# Mutating a nanobody against phosphoribosyl-AMP cyclohydrolase

The target, phosphoribosyl-AMP cyclohydrolase: MEEFDVDLDFGGAGHTDDGDGLVAVIAQDADSRDVLMLAYATREAVARTATTGRAHYYSRSRDELWEKGATSGNTQSVDEIRVDCDGDALLYLVAQTGGACHTGHESCFHRTLDGDTVGDQVFDPDDAY

The starting nanobody: QVQLQESGGGLVQPGGSLRLSCAASGFTFSRANMRWYRQAPGEEREFVAFITFDGDDTNYADSVKGRFTISRDNGKNTLYLQMNSLKPEDTAVYFCVASRIFRPPSWGQGTQVTVSS

The two are predicted to dock like this:
Amino acid sequence: MEEFDVDLDFGGAGHTDDGDGLVAVIAQDADSRDVLMLAYATREAVARTATTGRAHYYSRSRDELWEKGATSGNTQSVDEIRVDCDGDALLYLVAQTGGACHTGHESCFHRTLDGDTVGDQVFDPDDAY
Amino acid sequence: QVQLQESGGGLVQPGGSLRLSCAASGFTFSRANMRWYRQAPGEEREFVAFITFDGDDTNYADSVKGRFTISRDNGKNTLYLQMNSLKPEDTAVYFCVASRIFRPPSWGQGTQVTVSS
């Protein structure tokens, strides 16, 4: 198991089906400062991110570790990882290739509560997925 | 200790070309995303170009797209910026910036580029 200098509370954002602890992860574009997505990571996903420089997450719906954009090419190259004060969430400052959302938008936060769309669609999801 | 040493700046006429270099030491260059920034007198620092640690992805400010090319040689621990079709508004100090996952970014001292007729 990887050791970090800070005390992370894996499990603060839930657990995998196998009982591994999760932290929440916010991905933010390092240049625009736009919040791109919220996801989850096991200790292994965080360790792979730190080792490879490419963002890795844990999909609760597919019950698997995954590298963002490995298939689609919409990768996230990680500049810096920051830890929230409780240790149960991380901030990935990333350089996003293409769009962060499977809908083709730059950000997964592209709808208002009234249902309006904000932000740009930067690729056709039918071509990438 | 982290060192980023820019070179290649100078005086050039409009329409001319320059190639900037940034020699890196004191960290694992091949694991760092790299950027060029610039700063004109009295202005804020401005993003110019970005390249991933492996060189697979690049991005540019709109003002330099098609004129500037960022590249890297991980075997020589060196970052480059090829600047073509230079304009007076490109006049600035150019900075090499290294991003590392566990540390805040490191900045070079900068190299002056002056585009004047």

Numbering is sequential along each chain and follows no antibody scheme. The target site combines a helical patch around Ala50, a strand from Ser77 to Ile81, and loops bearing Phe4 and Asp31. It sets nonpolar surface beside the acidic side chains of Asp31, Asp79 and Glu80.

All structures and outcomes here are computed, and none is confirmed by experiment. Each candidate is made from the best design so far and compared with it.

## p.Phe53Gln + p.Ile101Tyr

Binder Phe53 rests on target Gly53 and Arg54. Binder Ile101, in CDR3, nestles against target Ala50, Val78 and Ile81, and its backbone hydrogen-bonds to those of Asp79 and Ile81. As long as both mutations are included, the binder is predicted to fall far short of the starting design.

No reliable pose emerges. Tyrosine may be too bulky for the isoleucine's niche, although either mutation could be responsible.

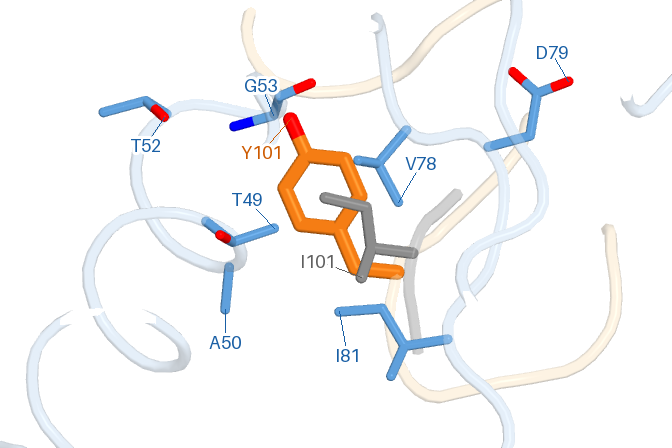
Position 101 in p.Ile101Tyr, with the old side chain gray, the new one orange, and target residues including Ala50, Val78 and Ile81 blue. In every panel, a dashed line is a polar contact in that particular model; a bond that most other predictions lack is treated as absent in the text.

## p.Asn33Tyr

Binder Asn33, in CDR1, hydrogen-bonds to target Ser77 and Asp79. With tyrosine here, the modelled association deteriorates sharply.

The binder cannot be placed with confidence, perhaps because a large ring does not fit so close to the strand.

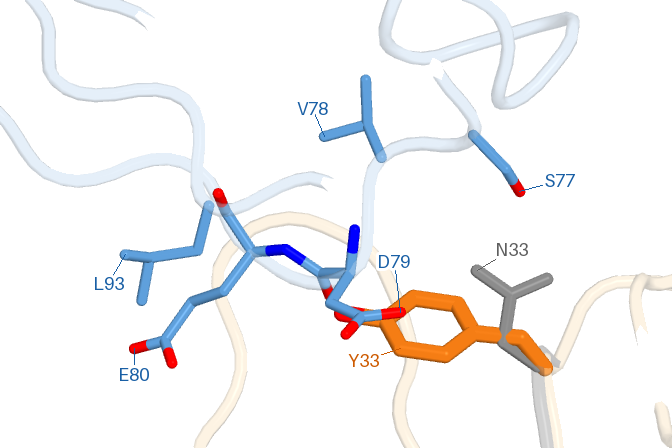
The p.Asn33Tyr variant laid onto the earlier pose, beside target Ser77, Asp79 and Leu93.

## p.Ser99Gly

Binder Ser99, in CDR3, lies against target Asp79. The predicted affinity of the glycine variant comes out about even, and serine stays.

Glycine only grazes Asp79, while binder Arg100 gains a backbone hydrogen bond to it. This may offset losses elsewhere: binder Asn33, Phe53 and Asp57 lose interactions with target Ser77, Gly53 and Arg54, respectively.

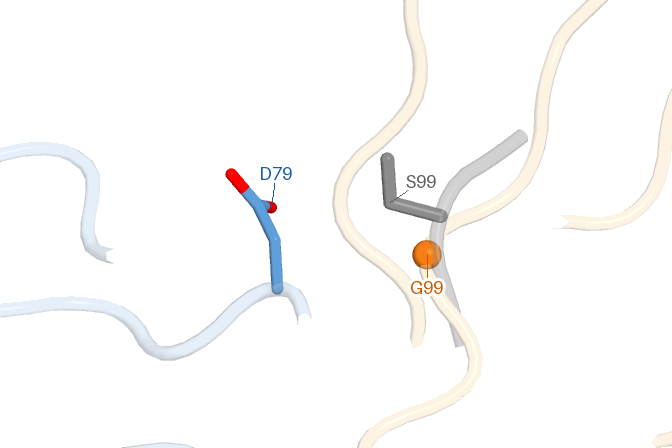
The p.Ser99Gly mutation beside target Asp79.

## p.Pro105Tyr

Binder Pro105, in CDR3, brushes target Glu80. As long as tyrosine replaces it, the binder is expected to underperform the starting design by a wide margin.

No dependable pose results. An aromatic ring may be a poor match for this acidic edge of the site.

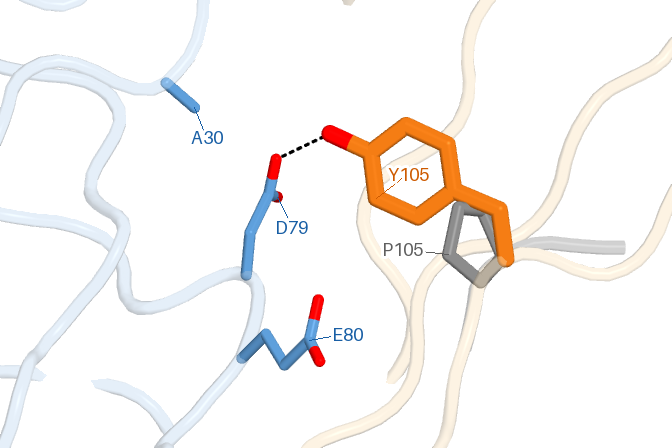
The p.Pro105Tyr mutation near target Ala30, Asp79 and Glu80.

## p.Arg100Tyr + p.Phe102Trp

In CDR3, Arg100 skims target Asp79 and Glu80, while binder Phe102 sits against target Phe4 and Ala50. With both mutations, the computed association seems to deteriorate.

The new contacts are uncertain. Lost positive charge near the acids or crowding by the larger indole could each contribute.

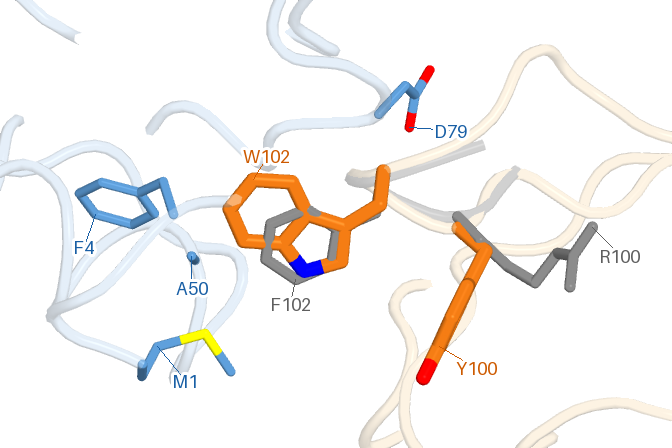
The p.Arg100Tyr + p.Phe102Trp pair with target Phe4, Ala50 and Asp79.

## p.Thr52Asn + p.Pro105Arg

Binder Thr52, in CDR2, lightly touches target Arg54 and Ser77, as binder Pro105 does target Glu80. The predicted affinity of this candidate comes out ahead, and both mutations are carried forward.

Asn52 keeps the same faint contacts, whereas Arg105 forms a salt bridge with target Asp31 and a hydrogen bond to the Ala30 backbone. Binder Arg35 also settles against Asp31, although binder Phe53 and Asp54 lose their hold around target Gly53 and Arg54. Charge pairing is a plausible source of the gain, but neither mutation is tested alone.

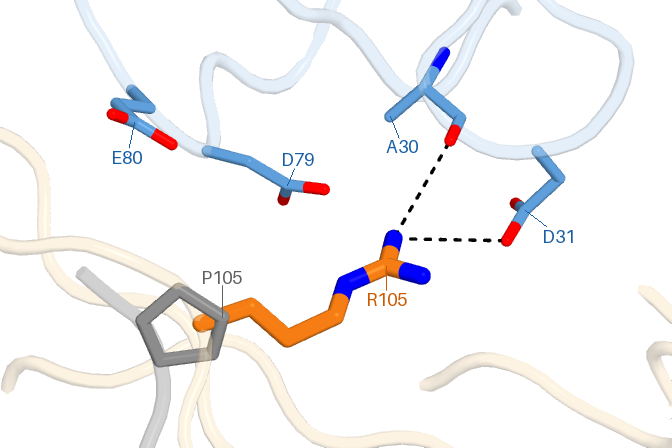
The p.Pro105Arg mutation with target Ala30, Asp31, Asp79 and Glu80.

## p.Asn33Arg + p.Arg35Tyr

Binder Asn33 hydrogen-bonds to target Ser77 and Asp79, and binder Arg35 forms salt bridges with target Asp31 and Asp79. As long as this pair is included, predicted binding lies far below that of the best design so far.

No convincing pose is found. An arginine at 33 apparently cannot stand in for the one at 35.

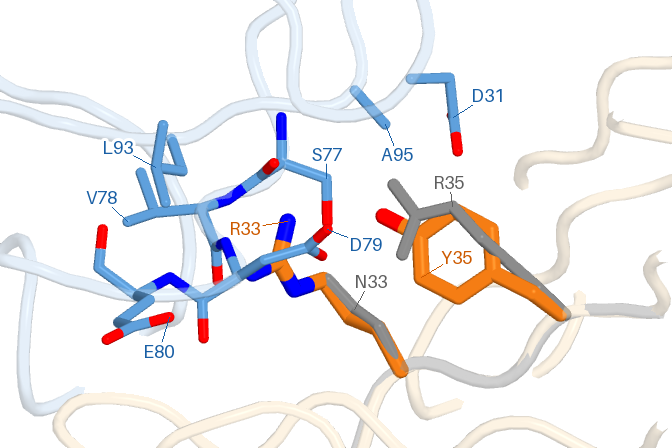
The p.Asn33Arg + p.Arg35Tyr variant laid onto the earlier pose, near target Asp31, Ser77 and Asp79.

## p.Asp57Leu

Binder Asp57, in CDR2, initially paired with target Arg54 but now only grazes Thr75. With leucine here, the modelled association seems to improve, and the mutation is kept.

Leu57 makes only glancing contact with target Thr97, so the contacts do not explain the gain. Shedding an unpaired negative charge near an acidic target may help.

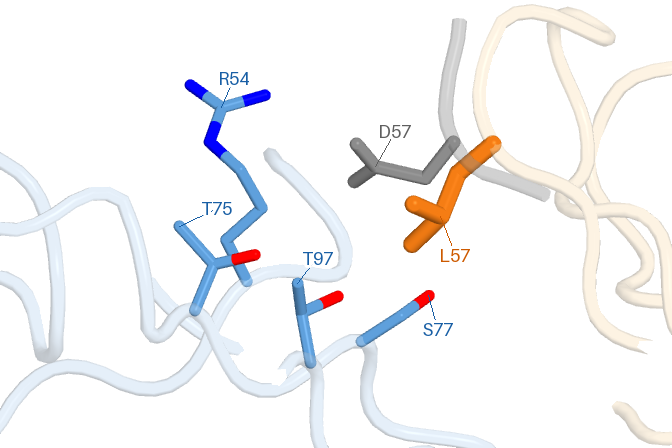
The p.Asp57Leu mutation among target Arg54, Thr75, Ser77 and Thr97.

## p.Ile101Pro

Binder Ile101 still fills the niche formed by target Ala50, Val78 and Ile81 and pairs with the strand's backbone. The computed affinity of the proline variant comes out far behind.

The pose becomes unreliable. Proline has no backbone NH to donate and less reach than isoleucine, so it probably compromises both strand pairing and packing.

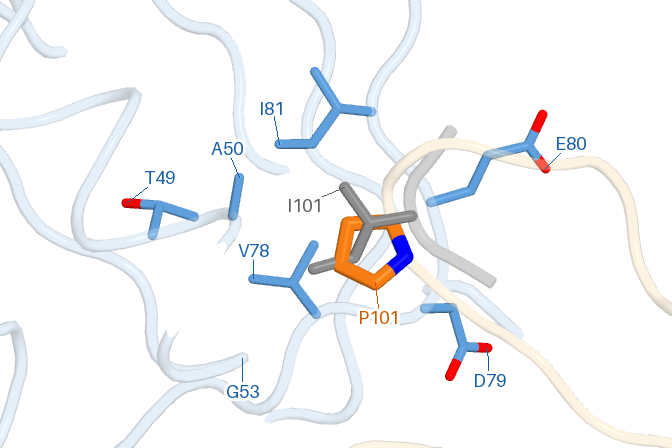
The p.Ile101Pro mutation with target Ala50, Val78, Asp79 and Ile81.

## p.Ser99Ala

Binder Ser99 continues to rest on target Asp79. As long as alanine takes its place, the binder is predicted to underperform the best design so far.

Ala99 keeps that contact, leaving the decline unexplained. Loss of the hydroxyl alone is an unlikely cause, since glycine was tolerated in the starting design.

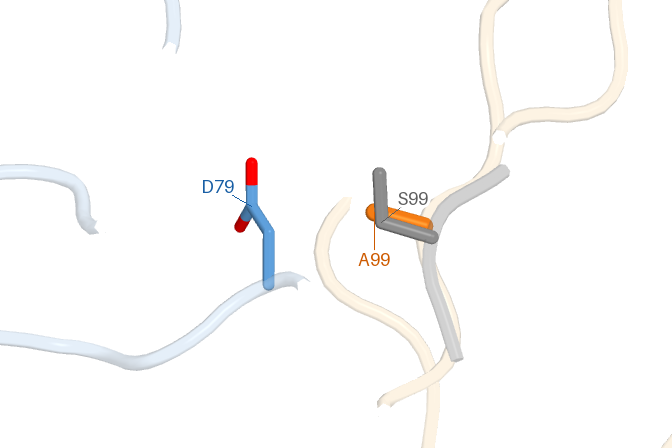
The p.Ser99Ala mutation beside target Asp79.

## p.Asn33Ala + p.Ile101Arg

Binder Asn33 and Ile101 both hydrogen-bond to the target strand, and Ile101 also covers the adjoining nonpolar patch. With both replaced, the predicted association deteriorates greatly.

No trustworthy pose remains. Alanine cannot make the amide's hydrogen bonds, and arginine would bring charge into a hydrophobic niche, so either could account for the loss.

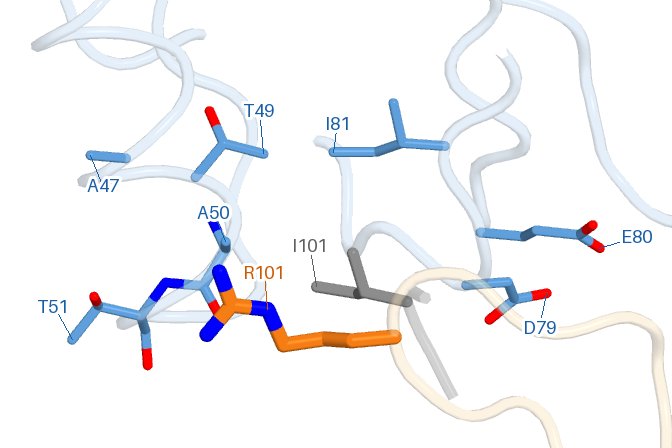
The variant bearing p.Ile101Arg laid onto the earlier pose, near target Ala50, Asp79 and Ile81.

## p.Phe53Arg + p.Arg103Gly

Binder Phe53, in CDR2, now leans on target Thr52, while Arg103 in CDR3 scarcely reaches target Glu80. The modelled affinity of this candidate comes out ahead, and both mutations are retained.

Arg53 preserves the packing and adds a hydrogen bond to the backbone of target Thr51, while Gly103 remains marginal. Arginine may suit this helix end, where carbonyls tend to be exposed, but its share of the gain cannot be separated from glycine's.

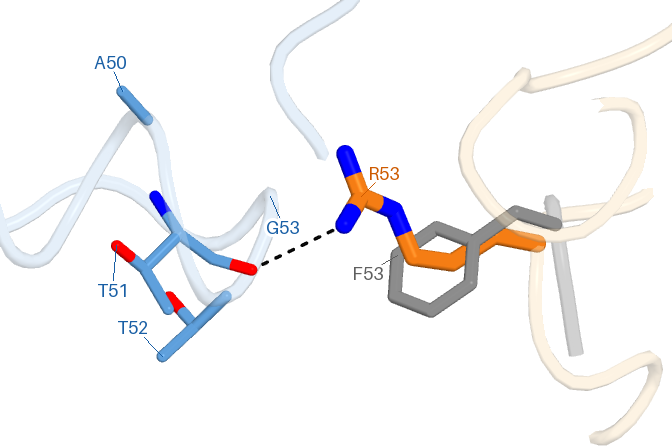
The p.Phe53Arg mutation beside target Ala50, Thr51, Thr52 and Gly53.

## p.Asn52Leu + p.Phe102Met

Binder Asn52 brushes target Ser77, and binder Phe102 spans target Phe4 and Ala50. As long as these mutations are included, the binder is expected to trail the best design so far by a long way.

Leu52 stays peripheral, while Met102 keeps Phe4 but loses Ala50. Binder Arg53 shifts its hydrogen bond from target Thr51 to Thr52. A flexible chain may bridge the nonpolar patch less well than a ring, though Leu52 could also contribute.

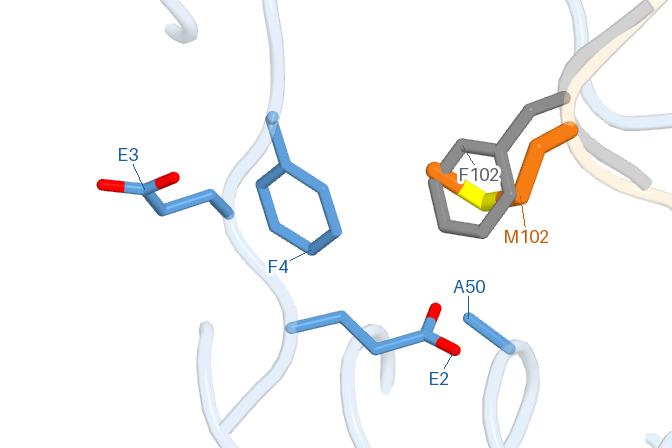
The p.Phe102Met mutation near target Phe4 and Ala50.

## p.Arg35Tyr

Binder Arg35, in CDR1, lies against target Asp31 and pairs its charge with Asp31 and Asp79. With tyrosine as the only change, the computed association deteriorates steeply.

Tyr35 hydrogen-bonds to target Asp79 and rests on it and Ala95, but the salt bridges vanish. Binder Phe47 and Arg105 also lose interactions with target Asp31, as does binder Arg31 with target Thr51. Positive charge at 35 thus appears to support a wider network.

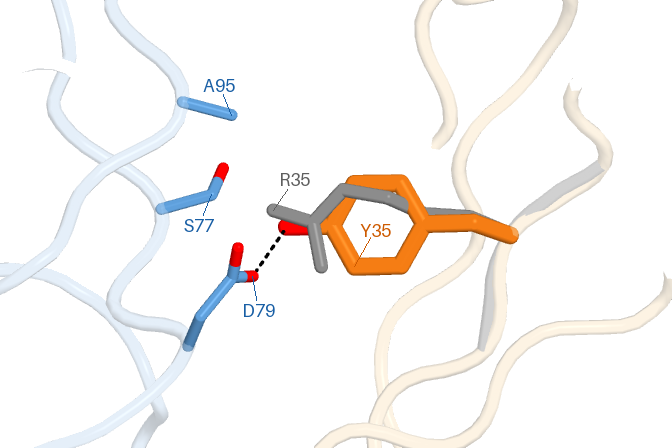
The p.Arg35Tyr mutation near target Ser77, Asp79 and Ala95, with the old binder laid onto the new pose.

## p.Arg53Val + p.Phe102Leu

Binder Arg53 engages target Thr51 and Thr52, and binder Phe102 covers target Phe4 and Ala50. The predicted affinity of this candidate comes out far behind.

Val53 makes no lasting contact, and Leu102 only skims Ala50. Both smaller side chains seem to fall short of their partners, though their separate costs are unknown.

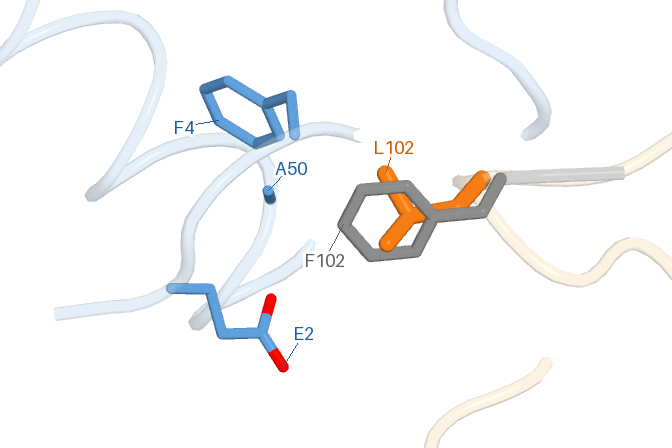
The p.Phe102Leu mutation with target Glu2, Phe4 and Ala50.

## The resulting design

The best design overall carries p.Thr52Asn + p.Phe53Arg + p.Asp57Leu + p.Arg103Gly + p.Pro105Arg. It is predicted to bind far better than the starting nanobody, through a confidently modelled interface.

Its sequence: QVQLQESGGGLVQPGGSLRLSCAASGFTFSRANMRWYRQAPGEEREFVAFINRDGDLTNYADSVKGRFTISRDNGKNTLYLQMNSLKPEDTAVYFCVASRIFGPRSWGQGTQVTVSS

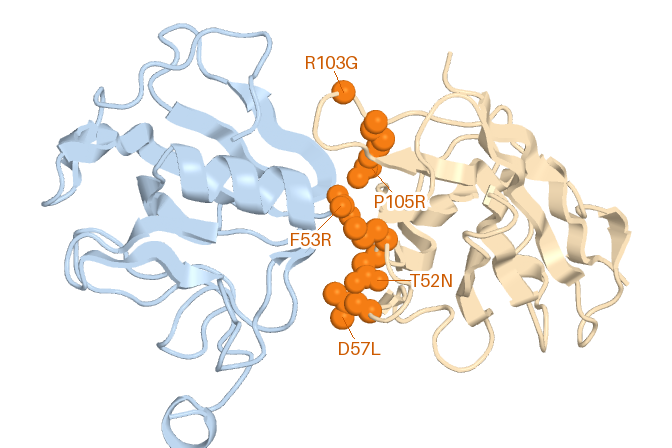
The final complex, with the target pale blue, the binder pale orange and side chains that differ from the start as orange spheres.

## What this target wants from a binder

The predictions favor a hydrophobic CDR3 anchor beside a positively charged patch. Binder Ile101 supplies aliphatic packing and a backbone able to pair with the target strand, while binder Phe102 lays a ring across target Phe4 and Ala50. Binder Arg35 and Arg105 pair with target Asp31 and Asp79, supported by the small polar Asn33 and by framework Tyr37 and Phe47.

At the rim, the favored binder offers Arg31 and Arg53 to the backbone of target Thr51, has leucine rather than aspartate at 57, and keeps serine at 99. The predictions argue against tyrosine at binder positions 33, 35 and 105, alanine at 99 and proline at 101. Other replacements of Ile101 or Phe102 also fare poorly, although each is seen only alongside a second mutation.